How does a small protein grip a surface that mixes exposed hydrophobic side chains with charged groups and open loop backbone? It must cover the greasy parts while giving the polar parts suitable partners. That is the problem posed by the DnaB-like N-terminal domain-containing protein from Liberibacter, here facing a 72-residue minibinder. Every structure and binding change below is a computational prediction, not an observation.

The target sequence: MKKIEKDFFIEFEQEILGYMLFGGDLKQISIFLKEKHFIDPIHQEMFKAILLAHDRFGKINPLIVKRIMSSDVVDSFESKTNISLSTYLANLLANTSSISTHGVNSARRVIN

The starting binder, our initial lead: SFEKEAEILRRLFEVLLPFAGEFSPEENKEMLEIAERFIEIRIEKHAKNNPELRRLYLETLEEFKRKLSSNQ

This is the structural model for those sequences.
Amino acid sequence: MKKIEKDFFIEFEQEILGYMLFGGDLKQISIFLKEKHFIDPIHQEMFKAILLAHDRFGKINPLIVKRIMSSDVVDSFESKTNISLSTYLANLLANTSSISTHGVNSARRVIN
Amino acid sequence: SFEKEAEILRRLFEVLLPFAGEFSPEENKEMLEIAERFIEIRIEKHAKNNPELRRLYLETLEEFKRKLSSNQ
Repeated sequence: MKKIEKDFFIEFEQEILGYMLFGGDLKQISIFLKEKHFIDPIHQEMFKAILLAHDRFGKINPLIVKRIMSSDVVDSFESKTNISLSTYLANLLANTSSISTHGVNSARRVIN
Repeated sequence: SFEKEAEILRRLFEVLLPFAGEFSPEENKEMLEIAERFIEIRIEKHAKNNPELRRLYLETLEEFKRKLSSNQ
């Protein structure tokens, strides 16, 4: 995959995760989206953690998600990017364009 | 729009605040940092030329700080 094309898909992945973190409709998304559809390993881990947090607590909080995520994957991400996971989570939340159907449309694009 | 941003801010509170009483002081500090970064980014993206919206964001952050302090 070309670097520019990969960056474009990463941005769509970020939008989906922001929607999910912001309390989006996880039942609707989980029908067709799985962690393997994400290119970035930190996004795969985050997707799994969001679903588990929702399953266990009925609500999602970025620190609960961080607590669930594998420390090895998180450490690798932070070392490689020099960005803390908490800052990254804040960016994902802050860059959501809506708490409506936009995240679902982005999710469909990732599969395609 | 101002109404859409107000809804996003209400949702942020719903995401962050319910767990504040269960988190350590260090975790609550981290939640505050997340909220601060969130507000910083939203101001930069949406409030450069909208003083009313900028005020909404800043007042909301102060309210969040007060509610976090009351949970400690």

We begin with F19I. The binder's F19, in the loop between helices 1 and 2, rests against target K59, N61 and I64. Would the variant be expected to bind less well than the current lead?

Prediction: Yes, less well. Isoleucine keeps only K59, probably because it lacks the ring's reach. F19 stays.

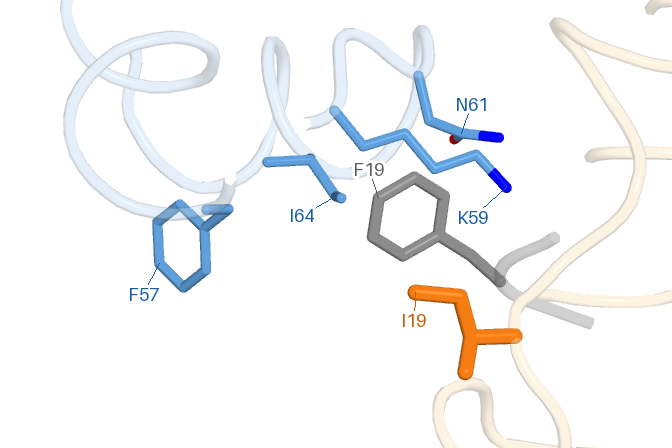
F19I beside target F57, K59, N61 and I64, with the old side chain gray, the new one orange and target residues blue. In every panel, a dashed line is a polar contact in that particular model; the discussion ignores those that don't recur across predictions.

The next step combines R11L, F19Y and A20P. R11, on helix 1, touches target F22 and I99, F19 has the contacts just described, and loop residue A20 has no steady partner. Is the set modelled as affinity-enhancing, affinity-reducing or affinity-neutral?

Prediction: Affinity-reducing. L11 moves to target V104 and R108, Y19 only grazes target K59, and P20 has no steady partner either. The binder seems to sit differently, but no single change can be blamed. All three are dropped.

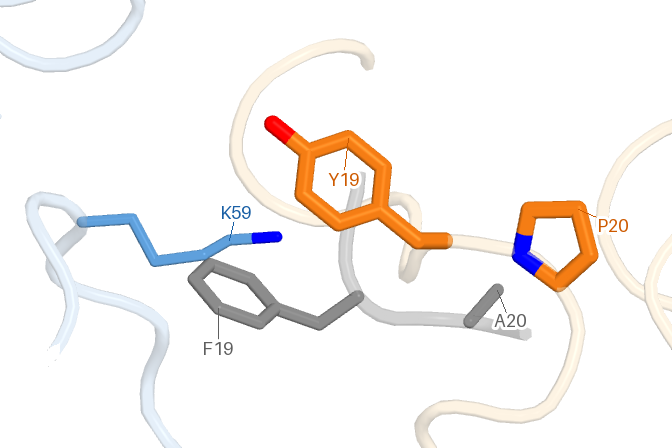
F19Y and A20P near target K59, with the old binder overlaid on the new pose.

Now take R42Y, on helix 2. The arginine lies against target A94 and hydrogen-bonds to the backbone of target A94 and T96. Relative to the current lead, is the variant a tighter or a looser binder in the model?

Prediction: Much looser. Tyrosine hardly reaches A94 and makes neither bond. Arginine's long, flexible chain and several donors probably suit this backbone as a rigid ring cannot. We keep R42.

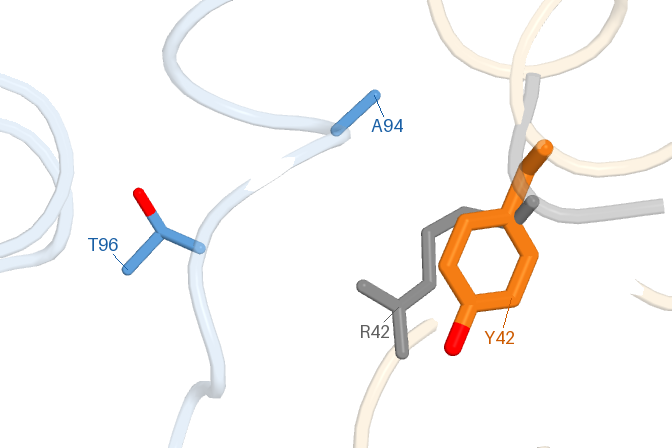
R42Y with target A94 and T96.

I34, also on helix 2, nestles among target P62, L63, S86 and A90. Would I34A be expected to bind less well than the current lead?

Prediction: Yes, far less well. The model cannot place this binder with confidence, so we have no new contacts to read. Plausibly, a methyl group leaves too much of a central hydrophobic contact unfilled. I34 stays.

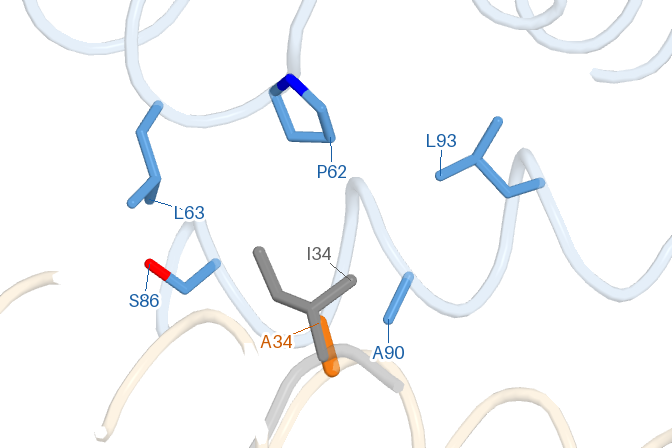
I34A with target P62, L63, S86, A90 and L93.

P18, at the end of helix 1, only brushes target K59. How would you categorise the computed effect of P18N: enhancing, reducing or neutral?

Prediction: Affinity-enhancing. N18 lies against target K59, bonds to it through backbone, and also hydrogen-bonds to target N61 and the backbone of I60. Proline has no hydrogen to donate, so asparagine probably satisfies polar groups that it could not. The binder's R11 also gains bonds to the backbone of target F22 and G23. This variant becomes the current lead.

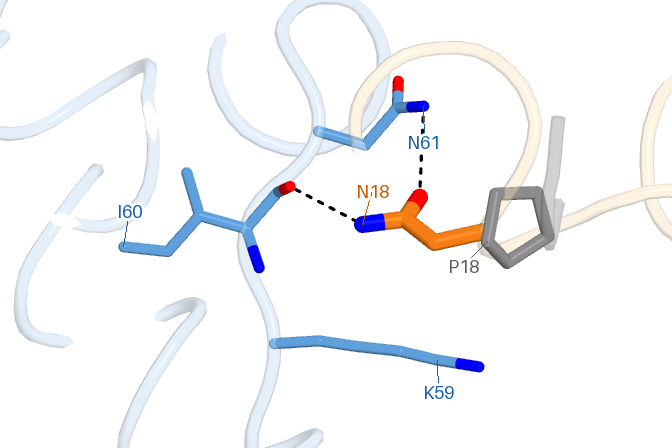
P18N with target K59, I60 and N61.

Consider R11K, V15I and L16Y together, all on helix 1. R11 has those backbone bonds and touches target F22 and I99. V15 touches target F22, L16 touches target P62, and both form backbone bonds with target N61. Is modelled binding tighter or looser?

Prediction: Much looser. K11 retains only F22, I15 keeps valine's contacts, and Y16 has no steady partner. Tyrosine may fit poorly beside P62, though this step cannot separate the changes. None is kept.

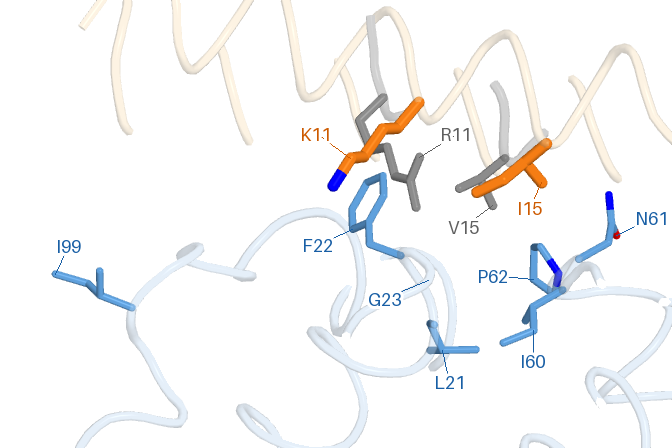
V15I and R11K with target L21, F22, G23, I60, N61, P62 and I99.

E7, on helix 1, just skims target I99. Would E7A be expected to bind less well than the current lead?

Prediction: No, about as well. Alanine skims I99 too, suggesting that this side chain contributes little to the interface. The lead is unchanged.

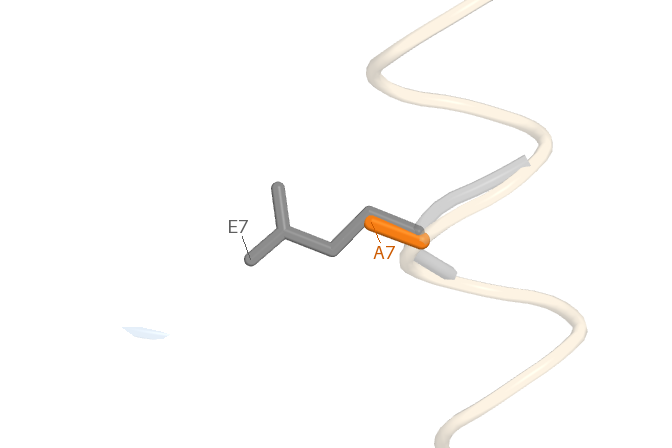
E7A, with no target residue near enough to be drawn.

Next come R11L, L12F and F19Y. R11 is as before, its neighbour L12 touches target F22, and F19 now meets target F57, K59, N61 and I64. Which category does the model give: enhancing, reducing or neutral?

Prediction: Affinity-neutral. L11 keeps target F22 and I99 without the backbone bonds, and F12 adds target L93. Y19 hydrogen-bonds to the backbone of target F57 and K59 but leaves N61, while the binder's N18 loses some bonds and gains another. Gains and losses may cancel, and tyrosine appears tolerable in this setting. The set is not adopted.

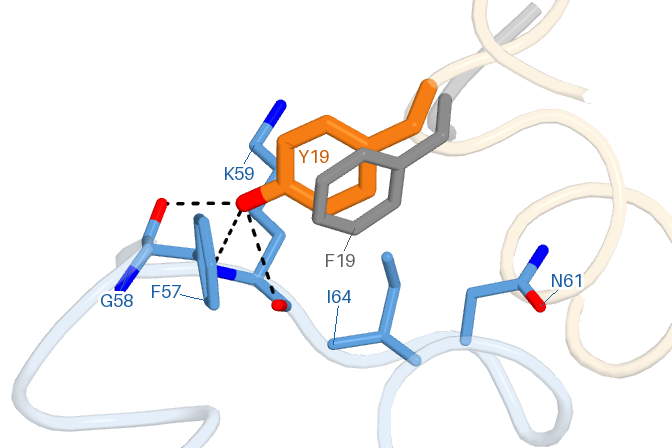
F19Y with target F57, G58, K59, N61 and I64.

What about R11L alone, replacing the arginine that bonds to the backbone of target F22 and G23 and touches F22 and I99? Is the variant computed to be tighter or looser?

Prediction: Neither; affinity about matches the current lead. Leucine loses the bonds but still covers F22 and I99, so nonpolar contact may be enough here. R11 remains for now.

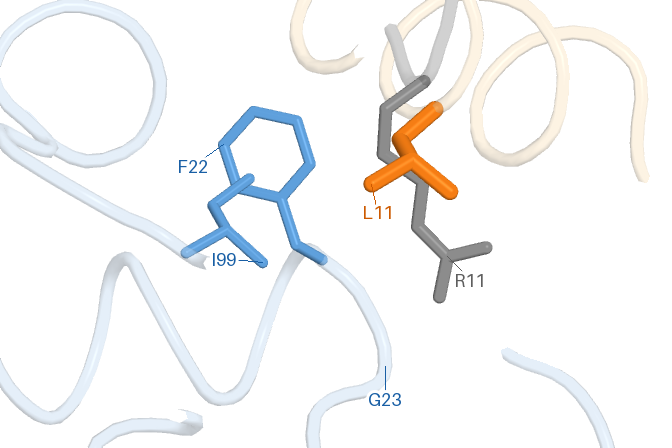
R11L with target F22, G23 and I99.

The binder's loop residue F23 spreads across target N61, L63, I64 and R67. Would F23P be expected to bind less well than the current lead?

Prediction: Yes, far less well. Proline holds none of these contacts, and the binder's N18 loses bonds to target K59 and I60. Removing the broad ring and constraining the backbone probably unsettle the loop's fit. We keep F23.

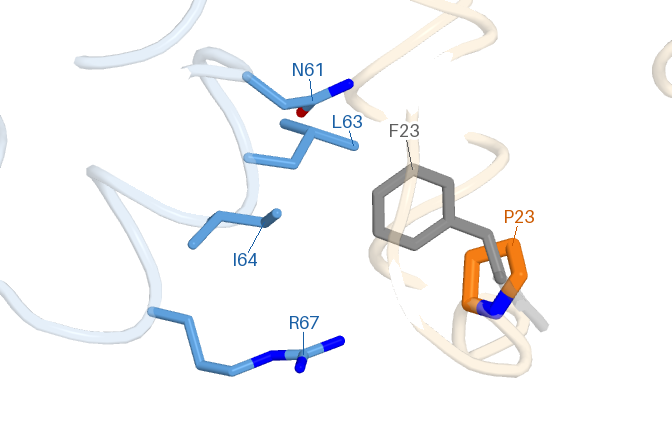
F23P with target N61, L63, I64 and R67.

Return to R42, which bonds to the backbone of target A94 and T96. Is R42E modelled as enhancing, reducing or neutral?

Prediction: Strongly affinity-reducing. Glutamate makes only glancing contact with A94, and both bonds vanish. A carboxylate cannot donate hydrogen bonds to backbone carbonyls, so, as with tyrosine, the likely cause is the loss of arginine's well-placed donors. R42 stays.

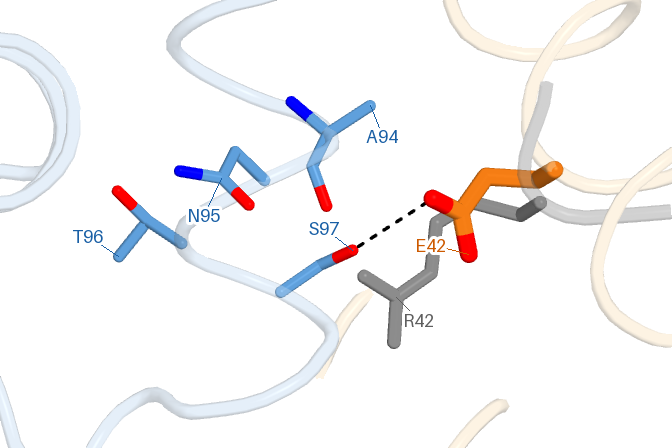
R42E with target A94, N95, T96 and S97.

R37, on helix 2, touches target A90 and hydrogen-bonds to target N91. Relative to the current lead, does the model make R37I tighter or looser?

Prediction: Neither; affinity is about the same. Isoleucine gives up the bond, keeps A90 and adds target T87, apparently an even trade. The lead stands.

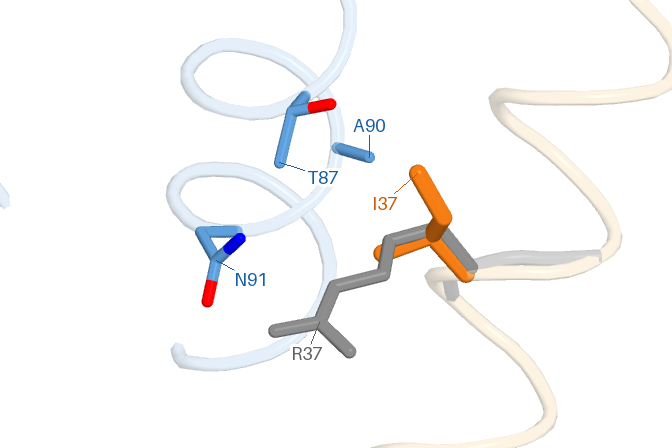
R37I with target T87, A90 and N91.

Now combine R11L, A20P and F38V. R11 engages target F22, G23 and I99, A20 has no steady partner, and F38, on helix 2, meets target F22, L93 and A94. Would the variant be expected to bind less well than the current lead?

Prediction: No, it would bind better. L11 touches target F22, P20 stays clear of the target, and V38 sits against target A90 and A94. The binder's E22 gains a backbone bond with target R67, and its M31 reaches target N61. A smaller residue at 38 or a stiffer loop may help the binder settle. R11L was neutral alone, but neither other change is isolated, so the credit goes to the set. All three enter the current lead.

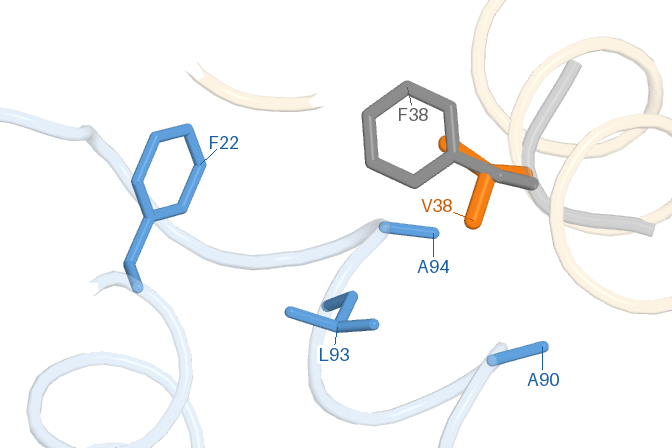
F38V with target F22, A90, L93 and A94.

I8, on helix 1, now makes only faint contact with target F22 and S98. Is the computed effect of I8F enhancing, reducing or neutral?

Prediction: Affinity-enhancing. F8 settles against target F22 and I99, its larger ring probably covering hydrophobic surface that isoleucine left exposed. This becomes the current lead.

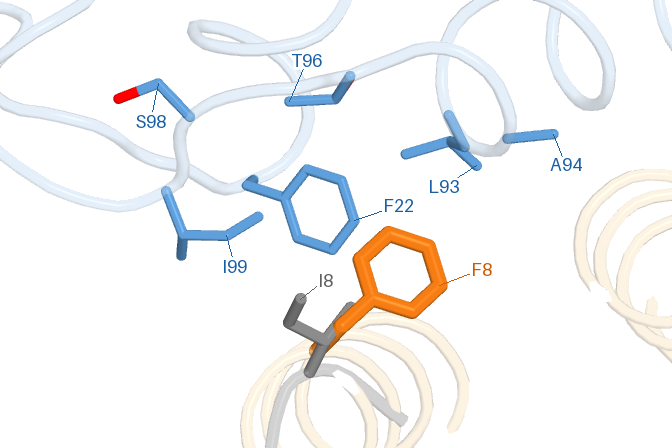
I8F with target F22, L93, A94, T96, S98 and I99.

F8W enlarges that ring beside target F22 and I99. Is modelled binding tighter or looser?

Prediction: Neither; it about matches the current lead. W8 keeps F22, exchanges I99 for target A94 and hydrogen-bonds to the backbone of target T96. Either aromatic seems able to fill this space, and F8 stays.

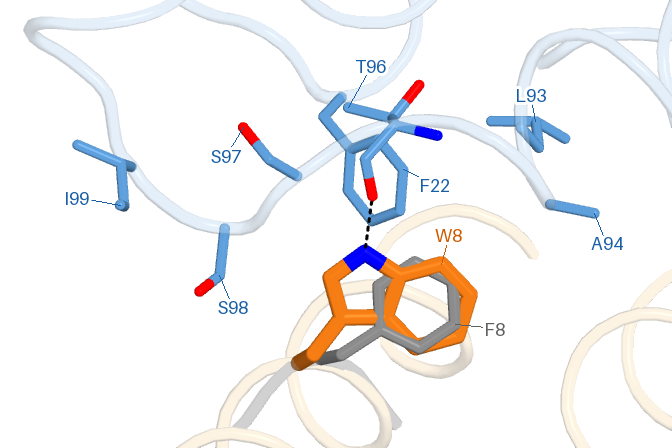
F8W with target F22, L93, A94, T96, S97, S98 and I99.

F19 still spans target F57, K59, N61 and I64. Would F19L be expected to bind less well than the current lead?

Prediction: Yes, less well. Leucine keeps only N61 and I64, and the binder's N18 loses bonds to target K59 and N61. Like isoleucine, it seems too small to span the patch. We keep F19.

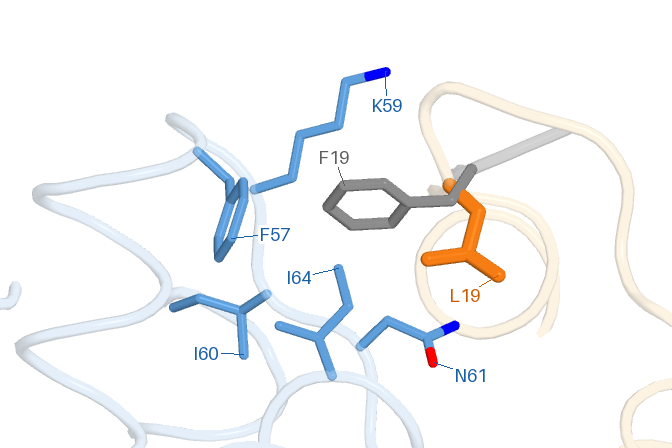
F19L with target F57, K59, I60, N61 and I64.

The best design overall therefore carries I8F, R11L, P18N, A20P and F38V. It is predicted to bind far better than the start, with a confidently modelled interface.

Its sequence: SFEKEAEFLRLLFEVLLNFPGEFSPEENKEMLEIAERVIEIRIEKHAKNNPELRRLYLETLEEFKRKLSSNQ

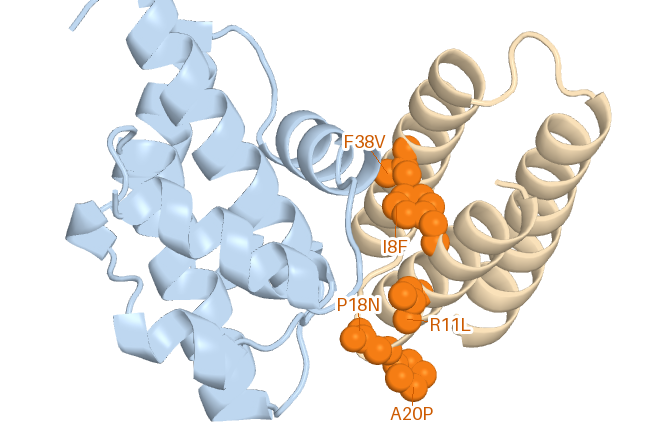
The final complex, with the target pale blue, the binder pale orange and side chains that differ from the start as orange spheres.

So what does this target want? The predictions favor hydrophobic cover for target F22 and I99, with an aromatic at binder position 8 supported by L11, L12 and V15. Along the target stretch from F57 to R67, they favor asparagine at binder position 18 for hydrogen bonds and broad rings at 19 and 23. On helix 2, they favor isoleucine's bulk at 34 and arginine at 42 for the backbone of target A94 and T96. P20 and V38 are supported only as part of a combination, while positions 7 and 37 tolerate the changes tried. The binder's E27 and E30 pair with target R67 and K66, though their value is untested.

The predictions argue against isoleucine or leucine at 19, proline at 23, alanine at 34, tyrosine or glutamate at 42, and the combination of K11, I15 and Y16.